Side-chain changes in an antibody Fv designed against a thioredoxin-like protein

The site on this thioredoxin-like protein from Polychytrium aggregatum poses a problem of mixed chemistry. Exposed rings, lysines, acidic side chains and loop backbone lie close together, and a binder must cover the nonpolar surfaces while finding partners for the polar groups that it takes out of water.

Target sequence: MAEAFVKTTVESHTVVVFGKSHCPYTQKAKKLLADAGIKFHQVDLDTMDTGAAIQTFLETSTNLKGVPNVWVKDKHFGDDGDVEEQVQKDKSFFV

Starting Fv: VH: QVQLVQSGAEVKKPGASVKVSCKASGYTFEDYLIVWVRQAPGQGLEWMGDLSPSRGRPFYSENFKGRVTMTRDTSTSTVYMELSSLRSEDTAVYYCARGEKSDLLLEHWGQGTLVTVSS VL: DIQMTQSPSSLSASVGDRVTITCQASQDIYNRLSWYQQKPGKAPKLLIYYANKLEDGVPSRFSGSGSGQDYTLTISSLQPEDFATYYCLQFLDLPLTFGQGTKLEIK

Predicted complex (target, then binder):
């Protein structure tokens, strides 16, 4: 189910990016993390049969519409703008 | 019915600032980006940046960095774009449009705001 | 940055003509392309998204095709209300970039 998938995924990885393939703001978030040397687990919702259900769960549970939806250390973190700000401020937050 | 209603035309001198408003209605204001696009007379369309109203977070085109500020007021469902240090080449029609982050379909546009910069 | 090059810059045609307008991206954009119509004094209007999907309320004489770097907007039988300027927009990557426009005029 969508909730169980999200819980398992965010518990298994320090940084998770729920996004879509070939989405400009998902690509922005991934590039920011990669350029900062931060490892992340990528979930491309548009490549999954259950992707729409997962996106709906993320949007309702986090109150963040759309992608990217980023989780750090088993907690909802934010979108690409939140990643940009945090990398500029203190990228060690992600480790 | 989705509507984006922009503030009226402005005439400014070089070096001044202009603040254009875009009032949204007919949808959940915080669910969508507001994208700003400008068009100089006889020219094409240029993306300036966008704002996520839920987070109040802008993302600016490099062409406008340092001169553009985008803000919002959730109580009035209004987004603002302020452009400072105006030059004659900033004479343009400024549009707001509604988009989603994932596929940026600009289905709904404001009527446009003409900003004229002249000495 | 991804550059979008439209062809032609302008074109004259008669009502009933078949018209094609092309847009070339500087790299693969994976169908992250939309087409807009703009009439004088009006905001742009979305016609086609994801290269080939017709926006609701847009007449079926409009169609989009292409892949990779090369995309085409086709009007199968031109109507008087179709005389306008047409823009493509790539939305694969930031900054978002428009083509320079194609002005379609009455012959």
């Amino acid at each position: 189910m969508a909730e169980a998938f999200v819980k398992t995924t965010v518990e298994s990885h320090t940084v998770v990016v729920f996004g879509k393939s070939h989405c400009p703001y998902t690509q922005k978030a991934k590039k920011l993390l990669a350029d900062a040397g931060i490892k992340f687990h990528q979930v491309d919702l548009d490549t999954m049969d259950t992707g729409a259900a997962i996106q709906t769960f993320l949007e309702t549970s986090t109150n963040l519409k759309g992608v990217p939806n980023v989780w750090v250390k088993d907690k909802h973190f934010g979108d690409d703008g939140d990643v940009e700000e945090q990398v500029q401020k203190d990228k060690s937050f992600f480790v | 019915q989705v509507q984006l209603v922009q503030s009226g035309a402005e005439v400014k001198k070089p070096g001044a600032s202009v603040k254009v408003s875009c009032k949204a209605s007919g949808y959940t204001f915080e669910d969508y980006l507001i994208v700003w696009v400008r068009q100089a007379p006889g020219q094409g369309l240029e993306w300036m940046g966008d704002l996520s109203p839920s987070r109040g977070r802008p993302f600016y085109s490099e062409n406008f960095k340092g001169r553009v500020t985008m803000t919002r007021d959730t109580s009035t469902s209004t987004v603002y774009m302020e452009l400072s240090s105006l030059r004659s080449e900033d004479t343009a029609v400024y549009y707001c449009a509604r988009g989603e982050k994932s596929d940026l379909l600009l289905e709904h546009w404001g009527q446009g705001t003409l900003v004229t910069v002249s000495s | 940055d991804i550059q979008m090059t439209q062809s032609p810059s302008s074109l004259s045609a008669s009502v009933g003509d078949r018209v094609t307008i092309t847009c070339q991206a500087s790299q693969d954009i994976y169908n992250r392309l939309s087409w807009y119509q703009q009439k004088p004094g009006k905001a742009p209007k979305l016609l086609i998204y994801y290269a080939n999907k017709l926006e609701d309320g847009v007449p079926s004489r409009f169609s989009g095709s292409g892949s990779g770097q090369d995309y085409t907007l086709t009007i199968s039988s031109l109507q008087p209300e179709d005389f306008a300027t047409y823009y493509c927009l790539q939305f694969l990557d930031l900054p978002l970039t428009f083509g320079q426009g194609t002005k379609l005029e009455i012959k």

All structures and outcomes are computed, with each effect derived by comparing predicted interfaces rather than by measurement. Numbering is sequential along each chain. Binder residues are marked VH or VL, and unmarked residues belong to the target. Each variant is built on and compared with the parent, the best design so far.

(1) VH D50→N changes a CDR-H2 aspartate that hydrogen-bonds to Y25. Modeling suggests a large loss of affinity, and the parent is kept. The variant cannot be placed on the target with confidence. Asparagine has nearly the same shape but no charge, so the carboxylate, a strong acceptor for a tyrosine hydroxyl, probably matters.

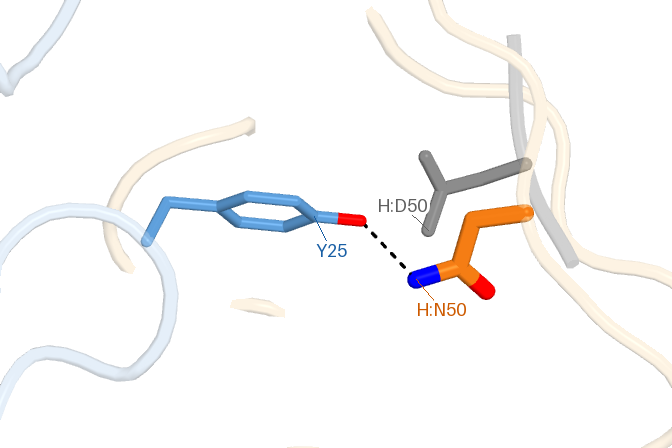
VH D50→N beside Y25, with the old side chain gray, the new one orange and target residues blue. In every panel, a dashed line is a polar contact in that particular model; some don't hold up in repeat predictions, and the text doesn't count them.

(2) VL L94→D replaces a CDR-L3 leucine lying against P24, Y25 and K28. The swap is predicted to leave a much weaker binder and is dropped. No reliable pose emerges. Although K28 offers a positive charge, this spot probably needs nonpolar cover for the rings and the lysine's carbon chain.

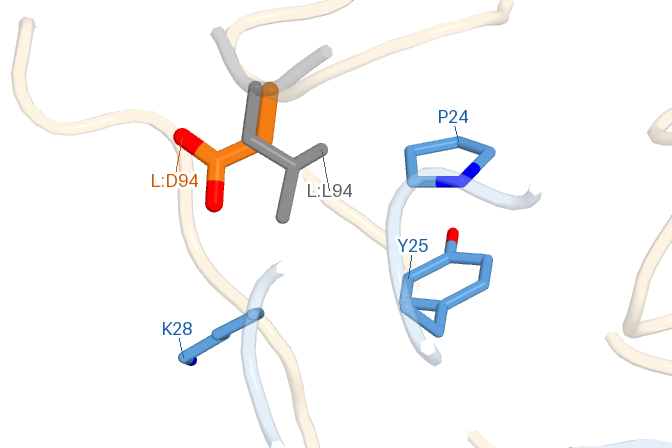
VL L94→D with P24, Y25 and K28.

(3) VL R32→Y alters a CDR-L1 arginine that rests on H22 and hydrogen-bonds to the backbone of S21 and H22. Compared with the parent, it gives looser predicted binding and is set aside. Tyrosine still meets H22, but the backbone bonds disappear, as does that from VL L92 to Q27. Packing alone apparently cannot replace arginine's hydrogen-bond donors.

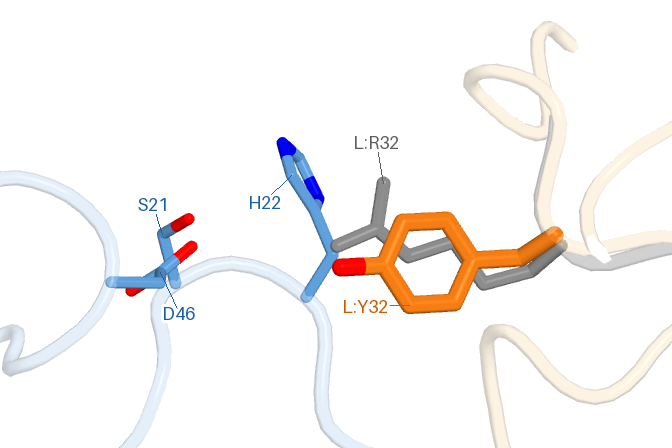
VL R32→Y with S21, H22 and D46.

(4) VL L92→V shortens a CDR-L3 residue that contacts H22 and bonds to Q27 through its own backbone. The variant is a stronger predicted hit and becomes the parent. Valine keeps both interactions, while VL R32 loses its bond to the H22 backbone. The smaller side chain may fit more easily, but the contacts do not explain the gain.

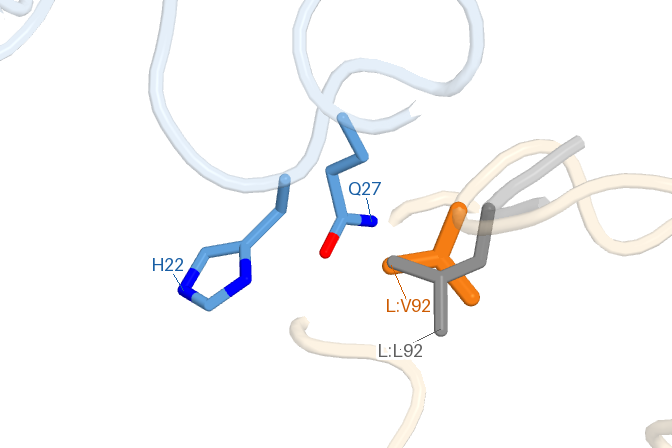
VL L92→V with H22 and Q27.

(5) VH D50→F and VL L96→N change the partner of the Y25 hydroxyl and a CDR-L3 leucine with no persistent target contact. Predicted affinity is severely compromised, and neither is kept. The pose is uncertain. Loss of the carboxylate could suffice, as in variant 1, though the effects cannot be separated.

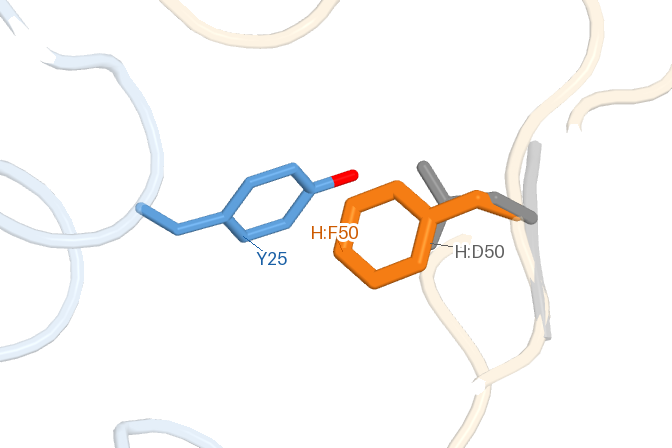
VH D50→F near Y25, with the variant laid onto the parent's pose.

(6) VL Y30→E replaces a CDR-L1 ring that lies against H22. Modeling suggests that much affinity is lost, so the parent stands. Glutamate makes no lasting contact, and VL R32 releases the S21 backbone. New packing of VH L33 and VH D50 on Y25, and of VH L104 on P24, does not compensate. H22 seems to favor a ring as its neighbor.

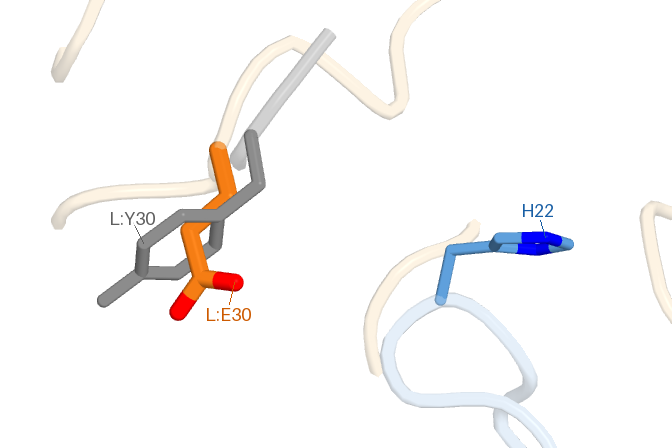
VL Y30→E with H22.

(7) VH L33→F and VL L94→N change a CDR-H1 leucine that grazes Y25 and the leucine covering P24, Y25 and K28. The pair is expected to leave a far weaker binder and is discarded. Phenylalanine finds no stable contact and asparagine only brushes P24, although VH D103 gains a salt bridge to K20. Lost nonpolar cover would fit variant 2, but either change may contribute.

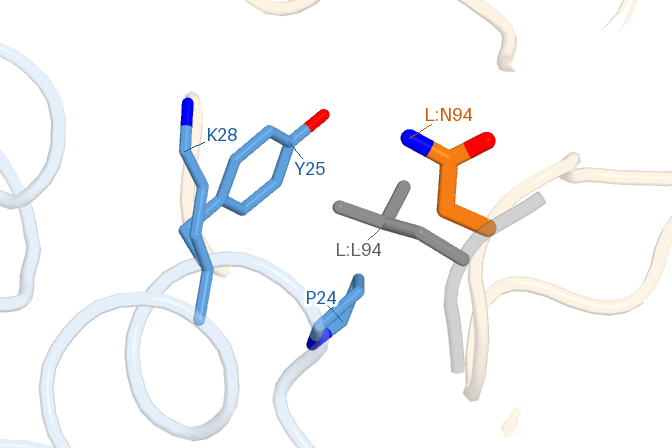
VL L94→N with P24, Y25 and K28.

(8) VH S102→D places an acid in CDR-H3, where serine only skims K20, C23, P24 and V67. Predicted binding is tighter than the parent's, and the change is carried forward. Aspartate forms a salt bridge with K20, hydrogen-bonds to Q55 and the V67 backbone, and fits against K20, G66 and V67. VH L33 and VH D50 settle onto Y25 as VH F59 leaves it. The gain probably comes from a short carboxylate satisfying this cluster of donors.

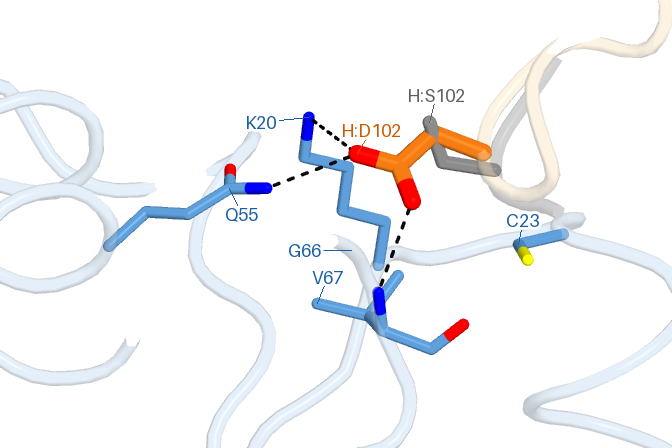
VH S102→D with K20, C23, Q55, G66 and V67.

(9) VH D31→F and VL R32→M remove charged CDR-H1 and CDR-L1 residues. In the parent, the aspartate pairs with K65, while the arginine touches H22 and bonds to D46 and the S21 backbone. The variant is a weaker predicted hit and is not retained. Phenylalanine lies on N63 and K65, methionine lies on H22, and VH Y32 gains a hydrogen bond to K65. The original salt bridges and S21 bond are gone, however, and VH D102 loses packing and its V67 backbone bond. These polar losses plausibly outweigh the gains, with neither change singled out.

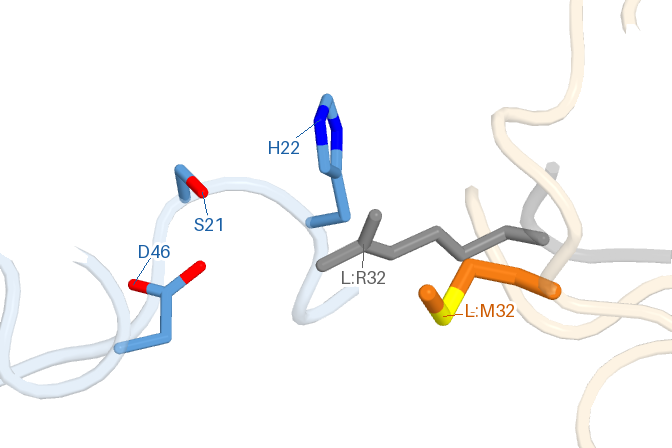
VL R32→M with S21, H22 and D46.

(10) VH R55→P replaces a CDR-H2 arginine that leans on D82 and forms a salt bridge with it. Predicted affinity is essentially unaltered, and the parent is kept. Proline makes no regular target contact. The bridge thus appears dispensable here, perhaps because VH R57 also pairs with D82.

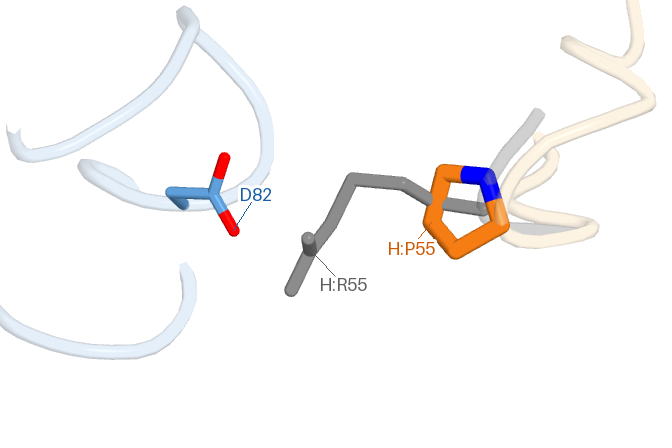
VH R55→P with D82.

(11) VH D50→E lengthens the acid that now both contacts and hydrogen-bonds to Y25. Modeling suggests reduced affinity, so aspartate stays. Both interactions survive, leaving the decline unexplained by the contacts. Taken with variant 1, this suggests that reach matters as well as charge.

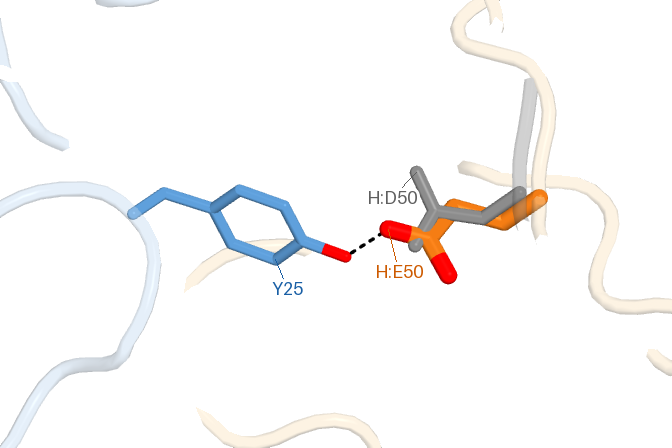
VH D50→E with Y25.

(12) VH L33→F and VL D93→E enlarge a leucine now resting on Y25 and a CDR-L3 aspartate that brushes P24 and Q27. The swaps are predicted to leave a weaker binder and are dropped. Phenylalanine still lies on Y25, and glutamate only grazes P24. Crowding is possible, but the contacts show no clear cause.

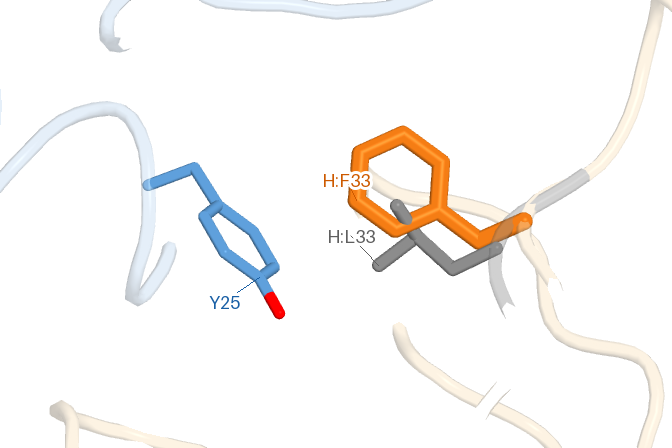
VH L33→F with Y25.

(13) VH K101→N and VH D102→S neutralize adjacent CDR-H3 residues. The lysine lies on Y25 and pairs with D79 and D80, while the aspartate engages K20, Q55, G66 and V67. Predicted binding is far looser than the parent's, and both charges stay. Asparagine moves to G66 and the V67 backbone, and serine only hydrogen-bonds to K20. VH R55 reaches L64 and VH R57 reaches D79, while VH D31 loses packing on K65. Undoing variant 8 probably accounts for some of the loss, and the lysine's share is unknown.

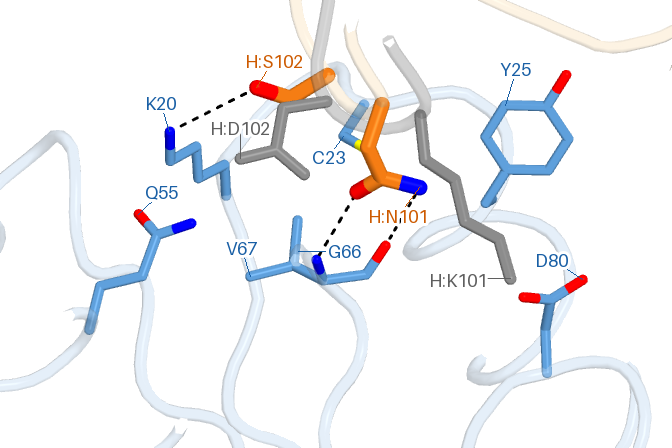
VH K101→N and VH D102→S with K20, C23, Y25, Q55, G66, V67 and D80.

(14) VL Y30→H changes the tyrosine lying against H22. The variant is a comparable hit in the model, and the parent is retained. Histidine preserves the contact. Set beside variant 6, this suggests that a flat ring matters more than the tyrosine hydroxyl.

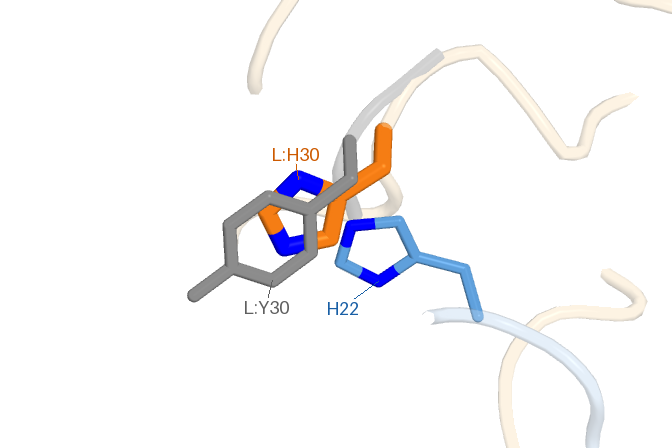
VL Y30→H with H22.

(15) VH R57→N and VL D93→N replace a CDR-H2 arginine, which lies over G81 and D82 and pairs with D82 and E85, and the aspartate that skims P24 and Q27. Predicted affinity is improved, and this variant becomes the parent. VH N57 hydrogen-bonds to D79 and D82 and stays against G81, while VH R55 gains contact with L64. VL N93 remains peripheral. A compact amide may suit this acidic patch better than a long, mobile arginine, but neither change is tested alone.

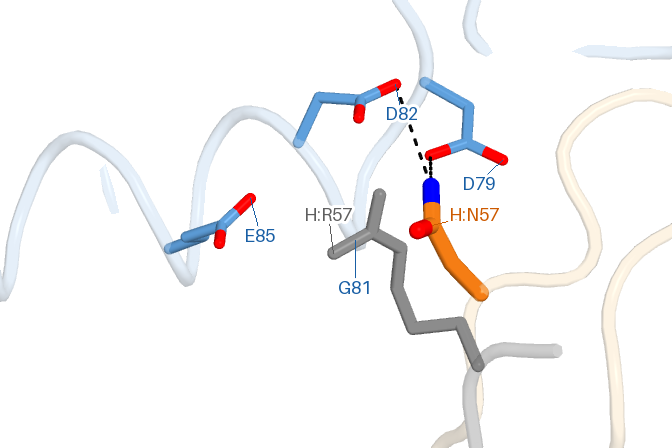
VH R57→N with D79, G81, D82 and E85.

(16) VH D102→E extends the acid that engages K20, Q55, G66 and the V67 backbone. Modeling suggests a large drop in affinity, and aspartate is kept. The salt bridge and hydrogen bonds persist, but packing shifts from G66 to V67, the carboxylate approaches E59, and VH R55 leaves L64. The extra carbon probably brings like charges too close.

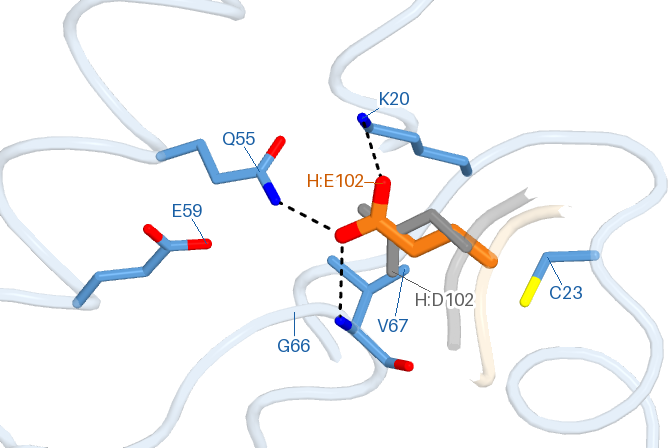
VH D102→E with K20, C23, Q55, E59, G66 and V67.

(17) VH N57→T changes the amide that bonds to D79 and D82 beside G81. The swap is expected to leave a weaker binder and is not adopted. Threonine keeps the G81 contact but loses the hydrogen bonds, probably because its hydroxyl cannot reach as the amide does.

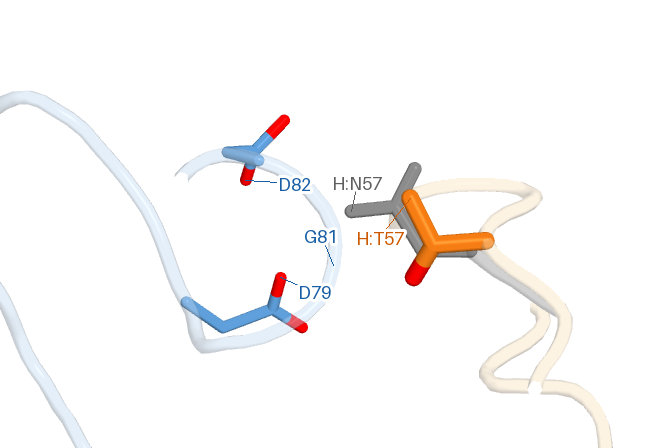
VH N57→T with D79, G81 and D82.

(18) VH D102→Y puts a ring in place of the aspartate bound to K20, Q55 and the V67 backbone. Compared with the parent, it gives much looser predicted binding and is rejected. Tyrosine lies against K20, C23 and V67 but makes none of the polar bonds. Together with serine and glutamate, it points to a pocket that selects for both charge and short length.

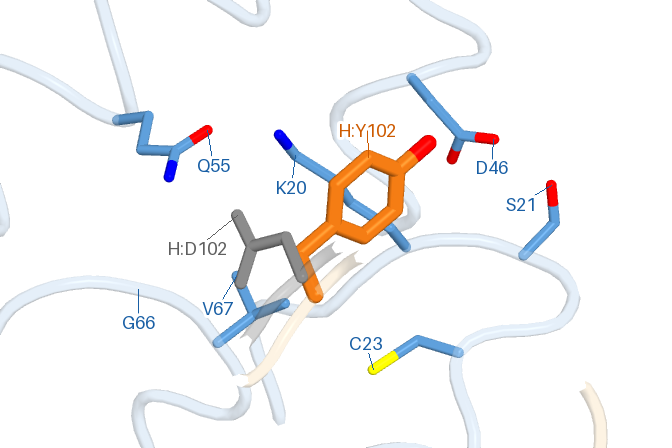
VH D102→Y with K20, S21, C23, D46, Q55, G66 and V67.

The best design is variant 15, carrying VL L92→V, VH S102→D, VH R57→N and VL D93→N. Its interface is modeled with confidence, and it is predicted to bind far better than the starting Fv.

Final Fv: VH: QVQLVQSGAEVKKPGASVKVSCKASGYTFEDYLIVWVRQAPGQGLEWMGDLSPSRGNPFYSENFKGRVTMTRDTSTSTVYMELSSLRSEDTAVYYCARGEKDDLLLEHWGQGTLVTVSS VL: DIQMTQSPSSLSASVGDRVTITCQASQDIYNRLSWYQQKPGKAPKLLIYYANKLEDGVPSRFSGSGSGQDYTLTISSLQPEDFATYYCLQFVNLPLTFGQGTKLEIK

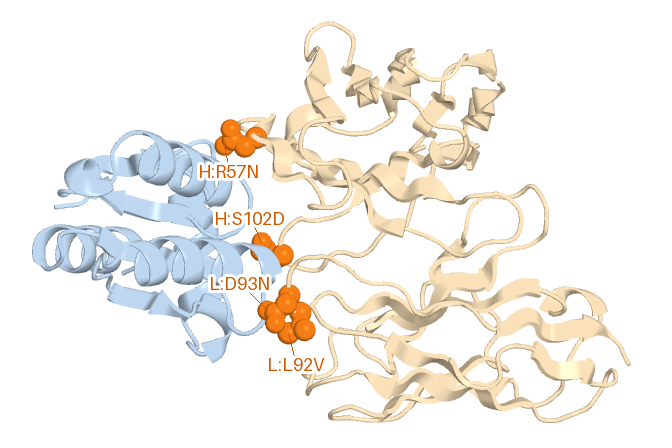
The whole final complex, with the target pale blue, the binder pale orange and side chains that differ from the start as orange spheres.

For this target, the predictions favor short acids at VH 102, facing K20, Q55 and the V67 backbone, and at VH 50, facing Y25. They favor leucine at VL 94 to cover P24, Y25 and K28. Around H22, they favor a ring at VL 30, valine over leucine at VL 92, and arginine at VL 32 to reach the S21 backbone. The acidic patch is served by asparagine at VH 57 and lysine at VH 101, although the lysine is never changed alone. The salt bridge from VH R55 appears optional, at least while VH 57 is arginine.

The predictions argue against lengthening or neutralizing either key acid, placing polar residues at VL 94 or an acid at VL 30, and trading well-placed hydrogen bonds for bulk. Phenylalanine at VH 33 also fares poorly, though only in combination with other changes.